Designing an antibody against a fungal ribosomal protein/NADH dehydrogenase domain

The target is a ribosomal protein/NADH dehydrogenase domain-containing protein from Endogonaceae, and the sequence used may be just one domain of it.

Target sequence: MSKTALLERLTTGLGATKINPSVRKVSLVYSFKGKHNCMGAKHFRRRNLPRLRYANPSVEFIVTKSQVETIVPTLTIEFADETKKVFEVPRMRSEAICRQLLEVAAAESM

The binder is an antibody Fv, made of a VH and a VL chain.

Starting design: VH: QVQLQQSGADLVRPGASVKLSCTASGFIFTKRYMHWVKQRPEQGLEWIGRIAPKNGNTKYAPKFQDKATLTADTSSNTAYLQLSSLTSEDTAVYYCGRGLHIDSWGQGTTLTVSS VL: DIVMTQSQKLMSTSVGDRVSITCKASQIIRITVAWYQQKPGQSPKPLIYLALIRFTGVPDRFTGSGSGTDFTLTINNVQSDDLADYFCLQDSSLPETFGAGTKLELK

Predicted starting complex, target first:
Amino acid sequence: MSKTALLERLTTGLGATKINPSVRKVSLVYSFKGKHNCMGAKHFRRRNLPRLRYANPSVEFIVTKSQVETIVPTLTIEFADETKKVFEVPRMRSEAICRQLLEVAAAESM
Amino acid sequence: QVQLQQSGADLVRPGASVKLSCTASGFIFTKRYMHWVKQRPEQGLEWIGRIAPKNGNTKYAPKFQDKATLTADTSSNTAYLQLSSLTSEDTAVYYCGRGLHIDSWGQGTTLTVSS
Amino acid sequence: DIVMTQSQKLMSTSVGDRVSITCKASQIIRITVAWYQQKPGQSPKPLIYLALIRFTGVPDRFTGSGSGTDFTLTINNVQSDDLADYFCLQDSSLPETFGAGTKLELK
């Protein structure tokens, strides 16, 4: 794959956007063995997260996967003022997970 | 190289007050919570409270609301724990800790309250 | 207040073993649970946060799991350097509360 083709994949689609600079860290946990509960979280990691990482290099993005089947997939957003938002995302589609992140982390228009 | 340097051991009499300090370096002091934690051998670790140094906002565990006062001085990057009306139950090691997840700890200050 | 119960006060182990230290919350909480290691005369050292995420520099033989009320720190291939006290901490609800600790010692 050429550098130009890779760059296009990272700069287009859901998640290819800057988020509020007050966001310091985004953490995603899910289970390899979580099946339907974690399928959307797994797809979010594969599809949307690379775009977010590319567009937001100052934000730390952490992914932790567990072998324990009973883990509830969880998205955590930590802000520069040390407040946080924690979302349990079982059975959510990857697009819905990404939109929930963007809703709470939208960049200010001005 | 985050560092939290705490004040030295102290020996005080019952009824007095004491102010323990925790001087921070290696990070932007106004961007991180500072926590205080009490440790006694038989009682384990007890969260006293936290302060946001930027604006002075505090949260306390209920059992410490009338015992502890947290302050911070952003010009010296120092957090303070003031303990009032000291009793033997206040004899403990006191730690400061940094951040939302307490990802760094000071070395501890031993306070002994003895008549 | 949320009580974090570490039912095993003392666990005996051997180098190379796998051990699991449990922490049970008195009510359902989110995964905002951390684990700390403490050796005699030292301050606590951070191991795990958000139930599963290792702090920077923590060996991968330390793993965390759990949700709801039941949280576990697992140490694979125990080393002599791992003999210490281990504490959980929750910050899902104020006040933040610690477990009473589990001492890991050599058989």

The site lies across the target's β-strands and adjoining loops. It includes charged residues (Arg24, Lys25, Glu78, Glu82, Lys84), threonines (Thr74, Thr76) and nonpolar residues (Val29, Ile62, Ile71, Val86). Binder residues are marked VH or VL, and unmarked residues are the target's. Numbering runs sequentially along each chain, not by an antibody convention.

Every structure and binding effect here is a computational prediction, not a measurement. Each candidate is compared with the baseline, the best design so far, which is initially the starting design.

Problem 1. Is the VH Leu100Met candidate predicted to outperform the baseline at binding? Solution. No, it underperforms by a wide margin. In CDR-H3, VH Leu100 rests against Glu78, Glu82 and Lys84 and makes a backbone hydrogen bond with Glu82. Methionine yields no reliable model of the complex. Leucine's branched shape may fit among these side chains better than a longer, more flexible one.

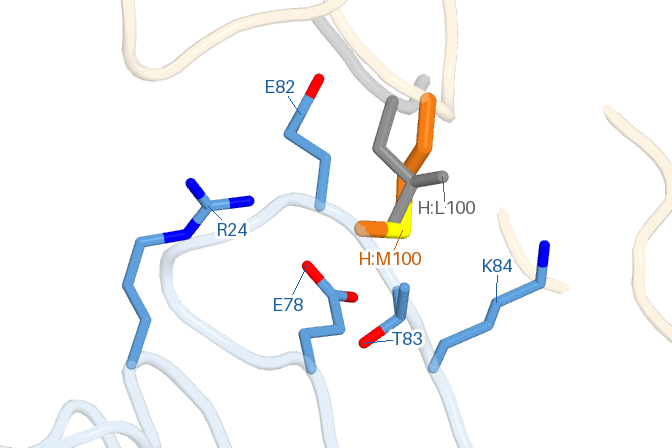
VH Leu100Met near Glu78, Glu82 and Lys84, with the old side chain gray, the new one orange and target residues blue. Each close-up shows one of several predicted models, with close polar atoms joined by dashes; a bond that most other predictions lack is treated as absent in the text.

Problem 2. Say we engineer VL Asp91Glu into the binder. Gain, loss, or no real change in predicted binding? Solution. A large loss. VL Asp91, in CDR-L3, forms a salt bridge with Lys84. Glutamate keeps the charge, yet the candidate cannot be placed with confidence. Its extra methylene may carry the carboxylate past the best spot for pairing.

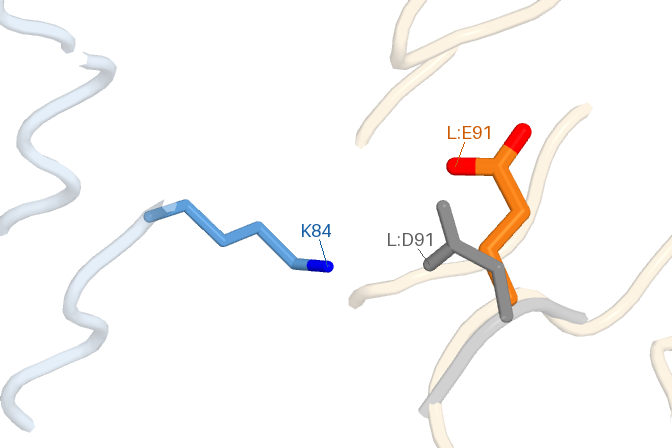
VL Asp91Glu near Lys84, overlaid on the baseline pose.

Problem 3. True or false: relative to the baseline, VH His101Tyr is predicted to favor binding. Solution. True, and this candidate becomes the baseline. In CDR-H3, histidine hydrogen-bonds to Glu78 and lies against it. Tyrosine does both and also reaches Lys84, while VL Tyr49 gains packing against Lys25. The larger ring probably covers more surface while still offering the carboxylate a hydrogen-bond donor.

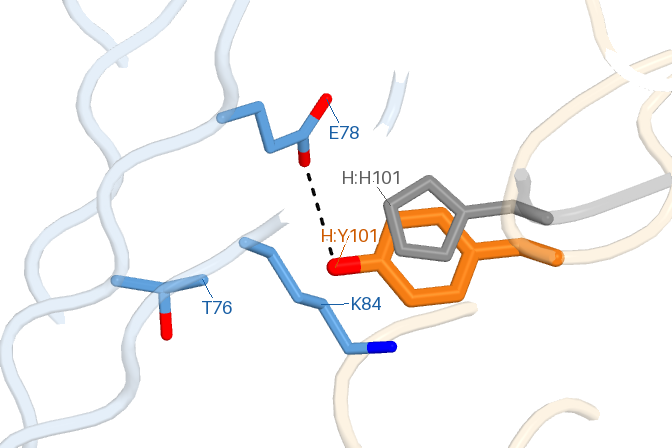
VH His101Tyr with Thr76, Glu78 and Lys84.

Problem 4. Does VL Tyr49Ile undermine the baseline's predicted binding? Solution. Yes, severely. Although it belongs to the framework, VL Tyr49 both hydrogen-bonds to Lys25 and leans on it. With isoleucine, no dependable binding arrangement emerges. Losing the hydroxyl and the ring's reach is the likely cause.

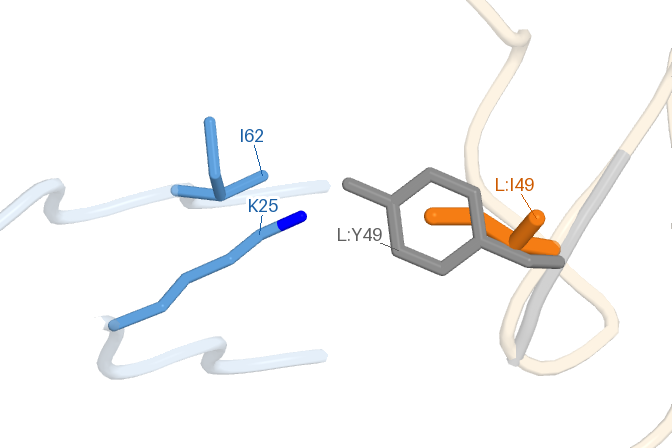
VL Tyr49Ile near Lys25 and Ile62, overlaid on the baseline pose.

Problem 5. Does VL Leu52Gln render the binder less effective in the predictions? Solution. Yes, far less effective. VL Leu52, in CDR-L2, nestles against Val29, Ser66 and Ile71, whereas the glutamine candidate has no trustworthy placement. A polar amide is probably a poor partner for this mostly nonpolar patch.

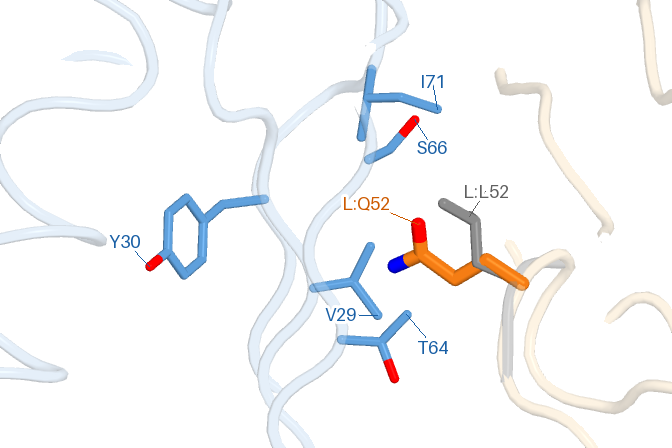
VL Leu52Gln near Val29, Ser66 and Ile71, overlaid on the baseline pose.

Problem 6. Is VH Gly99Lys expected to hurt the binder's grip on the target? Solution. Yes, it is predicted to weaken binding greatly. VH Gly99, in CDR-H3, only grazes Glu82. Lysine could in principle pair with that acid, but the complex cannot be modelled reliably. The loop may need glycine's small size or backbone freedom.

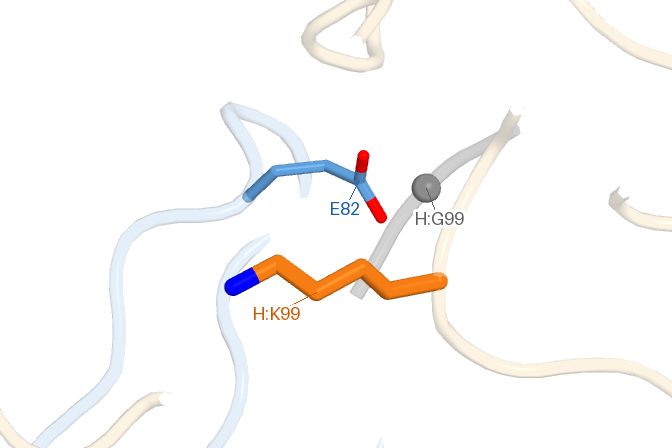
VH Gly99Lys near Glu82, overlaid on the baseline pose.

Problem 7. Does the VH Tyr101Lys candidate outperform the baseline in predicted binding? Solution. No, it falls far short. Tyrosine hydrogen-bonds to Glu78 and covers both Glu78 and Lys84, while lysine gives no convincing complex. Any attraction to Glu78 seems insufficient to replace the ring, and nearby Lys84 may repel the new charge.

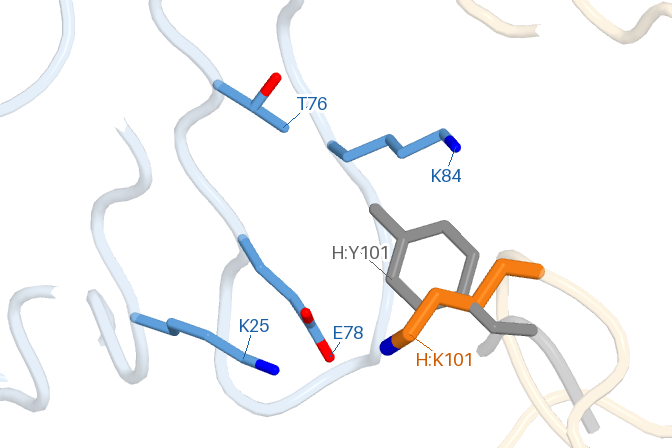
VH Tyr101Lys with Lys25, Glu78 and Lys84.

Problem 8. Suppose we introduce VH Tyr33Asn. Is the prediction a gain, a loss, or no real change? Solution. A gain, and the mutation joins the baseline. In CDR-H1, tyrosine packs against Glu82 and shares a backbone hydrogen bond with it. Asparagine keeps only the bond, and VL Asp91 gains a backbone hydrogen bond with Lys84. The ring appears dispensable, and a smaller residue may let the binder settle better along this strand.

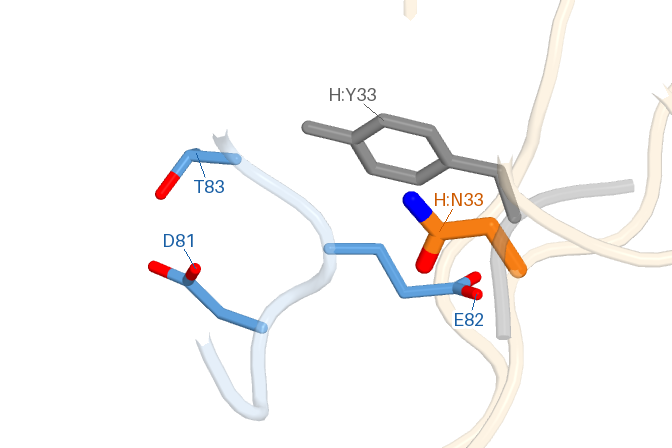
VH Tyr33Asn with Asp81, Glu82 and Thr83.

Problem 9. True or false: VL Leu52Ile improves predicted binding over the baseline. Solution. False; it is essentially unaffected, so leucine stays. In this baseline's model, leucine contacts Ile71, whereas isoleucine contacts Val29 and Thr64. The patch seems to accept either branched hydrocarbon, trading one set of contacts for another.

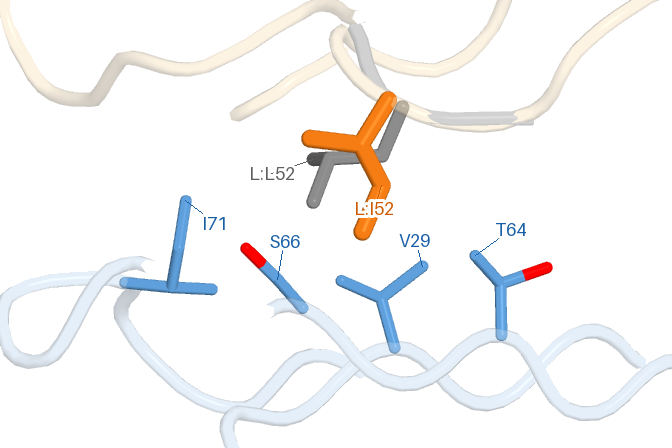
VL Leu52Ile with Val29, Thr64 and Ile71.

Problem 10. With VH Asn33 now in place, does VH Gly99Lys undermine predicted binding? Solution. Yes, badly. Where glycine merely brushes Glu82, lysine lands near the like charges of Arg24 and Lys25. VH Arg32 loses its salt bridge and packing with Glu82 and lies against Arg24 instead. VH Asn33 trades its backbone bond to Glu82 for a different hydrogen bond and packing. The added side chain appears to disturb the network around Glu82, with repulsion probably adding to the cost.

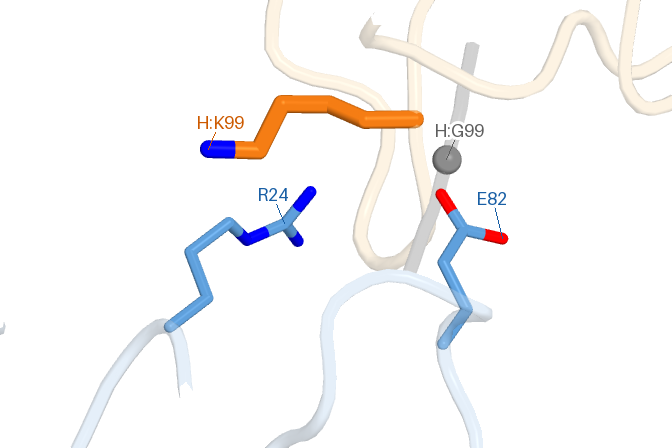
VH Gly99Lys with Arg24 and Glu82.

Problem 11. Is VL Thr32Ser predicted to make the binder less effective? Solution. No, more effective, and it is carried into the baseline. In CDR-L1, threonine simply rests on Lys84, whereas serine hydrogen-bonds to it. Dropping the methyl group may free the hydroxyl to point at the lysine. Elsewhere, VL Ser67 gains contact with Val72, VL Ile31 loses Val29, and VL Asp91 loses its backbone bond to Lys84, so the benefit is probably the net result of several shifts.

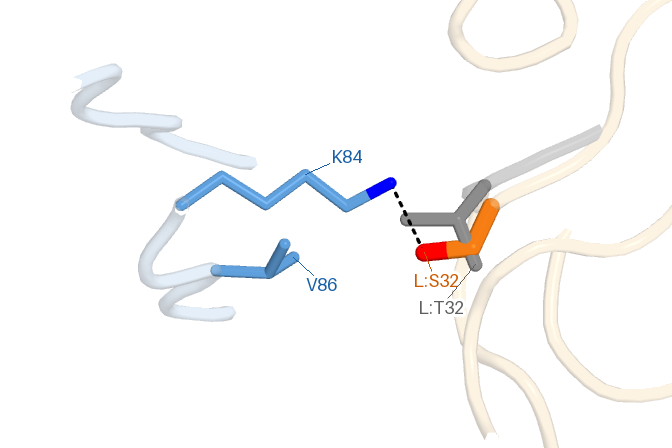
VL Thr32Ser with Lys84 and Val86.

Problem 12. On this updated baseline, would VL Leu52Gln hurt the modelled grip? Solution. Yes, it would weaken it. Leucine touches both Val29 and Ile71, and glutamine keeps only Val29. Since isoleucine is tolerated without touching Ile71, nonpolar character probably matters more than that particular contact.

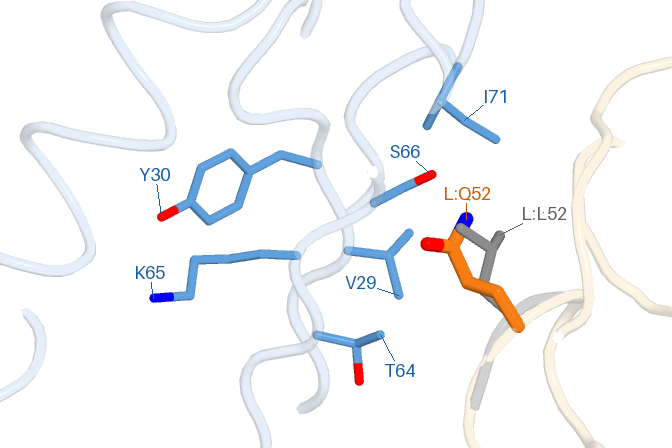
VL Leu52Gln with Val29, Ser66 and Ile71.

Problem 13. Is the VL Leu50Thr candidate predicted to bind better than the baseline? Solution. No, it underperforms. VL Leu50, in CDR-L2, sits against Thr76, which the shorter threonine hardly reaches. The hydrogen bond from VL Ser32 to Lys84 and the packing of VL Tyr49 on Lys25 also disappear. Leucine's fit may help hold these neighbors in position.

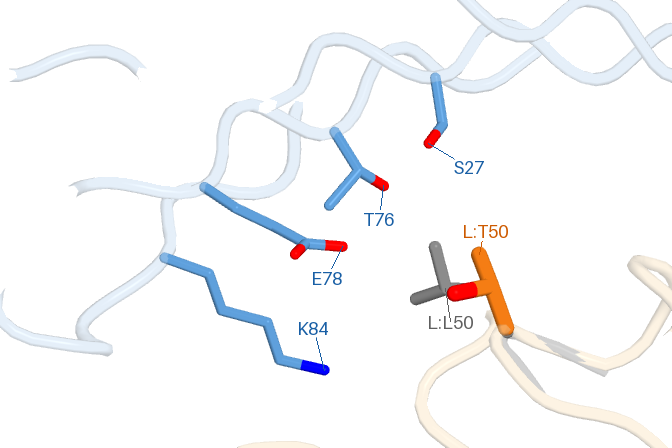
VL Leu50Thr with Thr76, Glu78 and Lys84.

Problem 14. Say we make VH Ile28Thr. Gain, loss, or no real change in computed binding? Solution. No real change, and the baseline keeps isoleucine. Neither residue makes lasting contact with the target from this CDR-H1 position, which probably explains why the change in polarity matters so little.

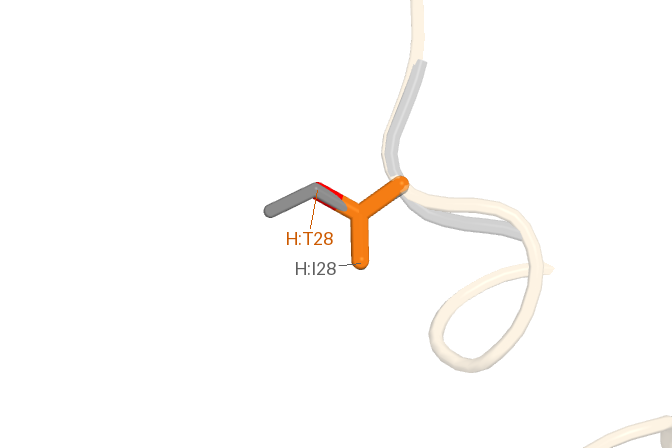
VH Ile28Thr, with no target residue close enough to be drawn.

Problem 15. True or false: VL Leu50Val favors predicted binding relative to the baseline. Solution. False; it strongly disfavors it. Leucine's packing on Thr76 gives way to glancing contact with Thr76 and Val29. VH Tyr101 loses both its contacts with Glu78 and hydrogen-bonds to Lys84 instead of packing on it, while VH Asn33 gains packing on Glu82. Valine is nonpolar but seems too short, and the effect spreads to VH.

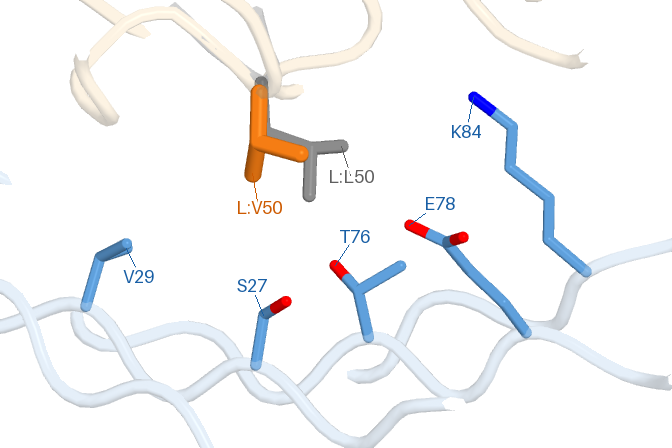
VL Leu50Val with Val29, Thr76, Glu78 and Lys84.

Problem 16. Does VL Leu50Met undermine what the baseline does well in the predictions? Solution. Yes, greatly. Methionine keeps leucine's contact with Thr76 and extends to Ser27 and Glu78, so lost contacts do not explain the result. Taken with threonine and valine, it suggests that this position needs leucine's particular shape as well as its reach.

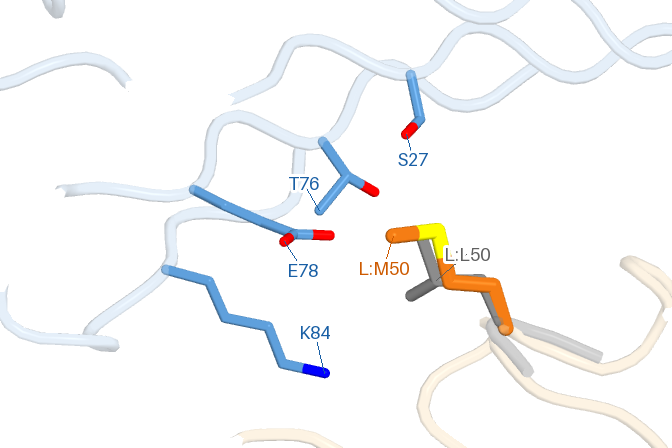
VL Leu50Met with Ser27, Thr76 and Glu78.

Problem 17. Does VL Tyr49Val render the binder less effective at modelled binding? Solution. Yes, less effective. Tyrosine's hydrogen bond and packing with Lys25 both vanish, and valine finds no consistent contact in their place. As with isoleucine, an aliphatic side chain seems unable to replace the long, polar-tipped ring.

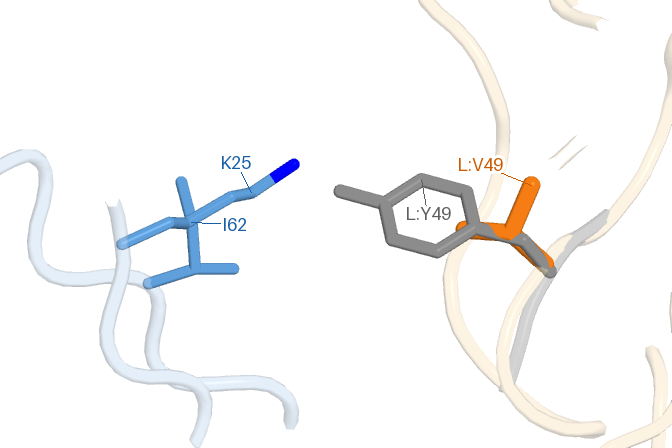
VL Tyr49Val with Lys25 and Ile62.

Problem 18. Would VH Gly99Pro hurt the binder's predicted grip? Solution. Yes, it would weaken it greatly. Glycine has only slight contact with Glu82, yet proline leaves no credible model of the complex. Proline adds bulk and restricts the backbone, and either could displace the adjacent VH Leu100 and VH Tyr101.

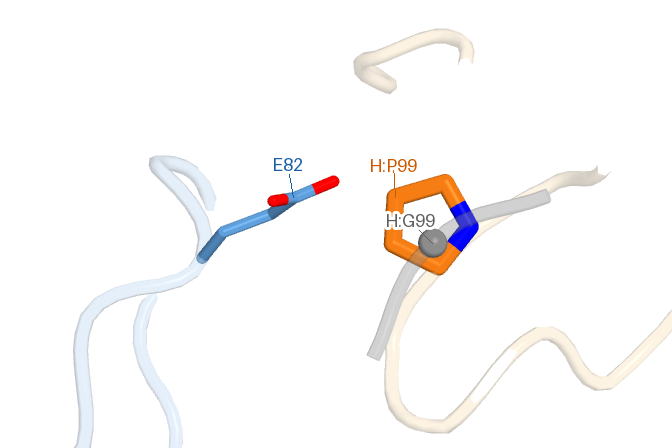
VH Gly99Pro near Glu82, overlaid on the baseline pose.

The best design overall is the candidate from Problem 11, which carries VH Tyr33Asn + VH His101Tyr + VL Thr32Ser. It is predicted to bind far better than the starting design, and its interface is modelled with confidence.

Final design: VH: QVQLQQSGADLVRPGASVKLSCTASGFIFTKRNMHWVKQRPEQGLEWIGRIAPKNGNTKYAPKFQDKATLTADTSSNTAYLQLSSLTSEDTAVYYCGRGLYIDSWGQGTTLTVSS VL: DIVMTQSQKLMSTSVGDRVSITCKASQIIRISVAWYQQKPGQSPKPLIYLALIRFTGVPDRFTGSGSGTDFTLTINNVQSDDLADYFCLQDSSLPETFGAGTKLELK

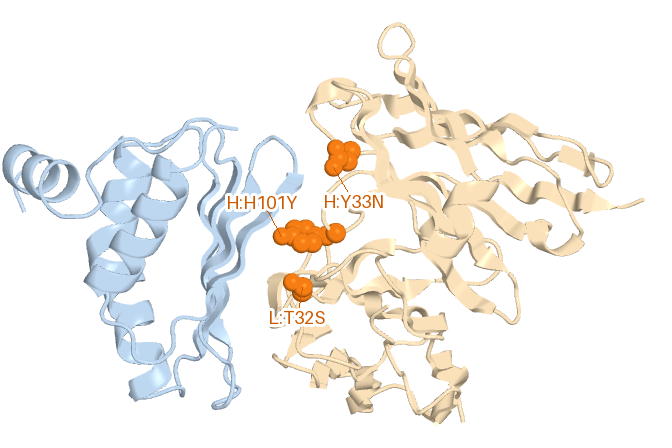
The whole final complex, with the target pale blue, the binder pale orange and the side chains that differ from the start as orange spheres.

What does this target want from a binder? Around Glu78, Glu82 and Lys84, the predictions favor closely fitted packing combined with polar bonds. That means branched leucine at VH 100, a hydrogen-bonding tyrosine ring at VH 101, and asparagine over bulky tyrosine at VH 33, with glycine kept at VH 99. Lys84 is best met by a small hydroxyl at VL 32 and the short acid aspartate at VL 91. VH Arg32 also forms a salt bridge with Glu82, though no candidate tests its importance.

Across the rest of the site, the predictions favor tyrosine at VL 49 for Lys25, leucine at VL 50 for Thr76, and leucine or isoleucine at VL 52 for the patch around Val29. They disfavor lysine at VH 99 or VH 101, proline at VH 99, glutamine at VL 52, and isoleucine or valine at VL 49. Even conservative changes of length or branching at VH 100, VL 50 and VL 91 are predicted to cost heavily, so matching charge or hydrophobicity without matching shape is best avoided.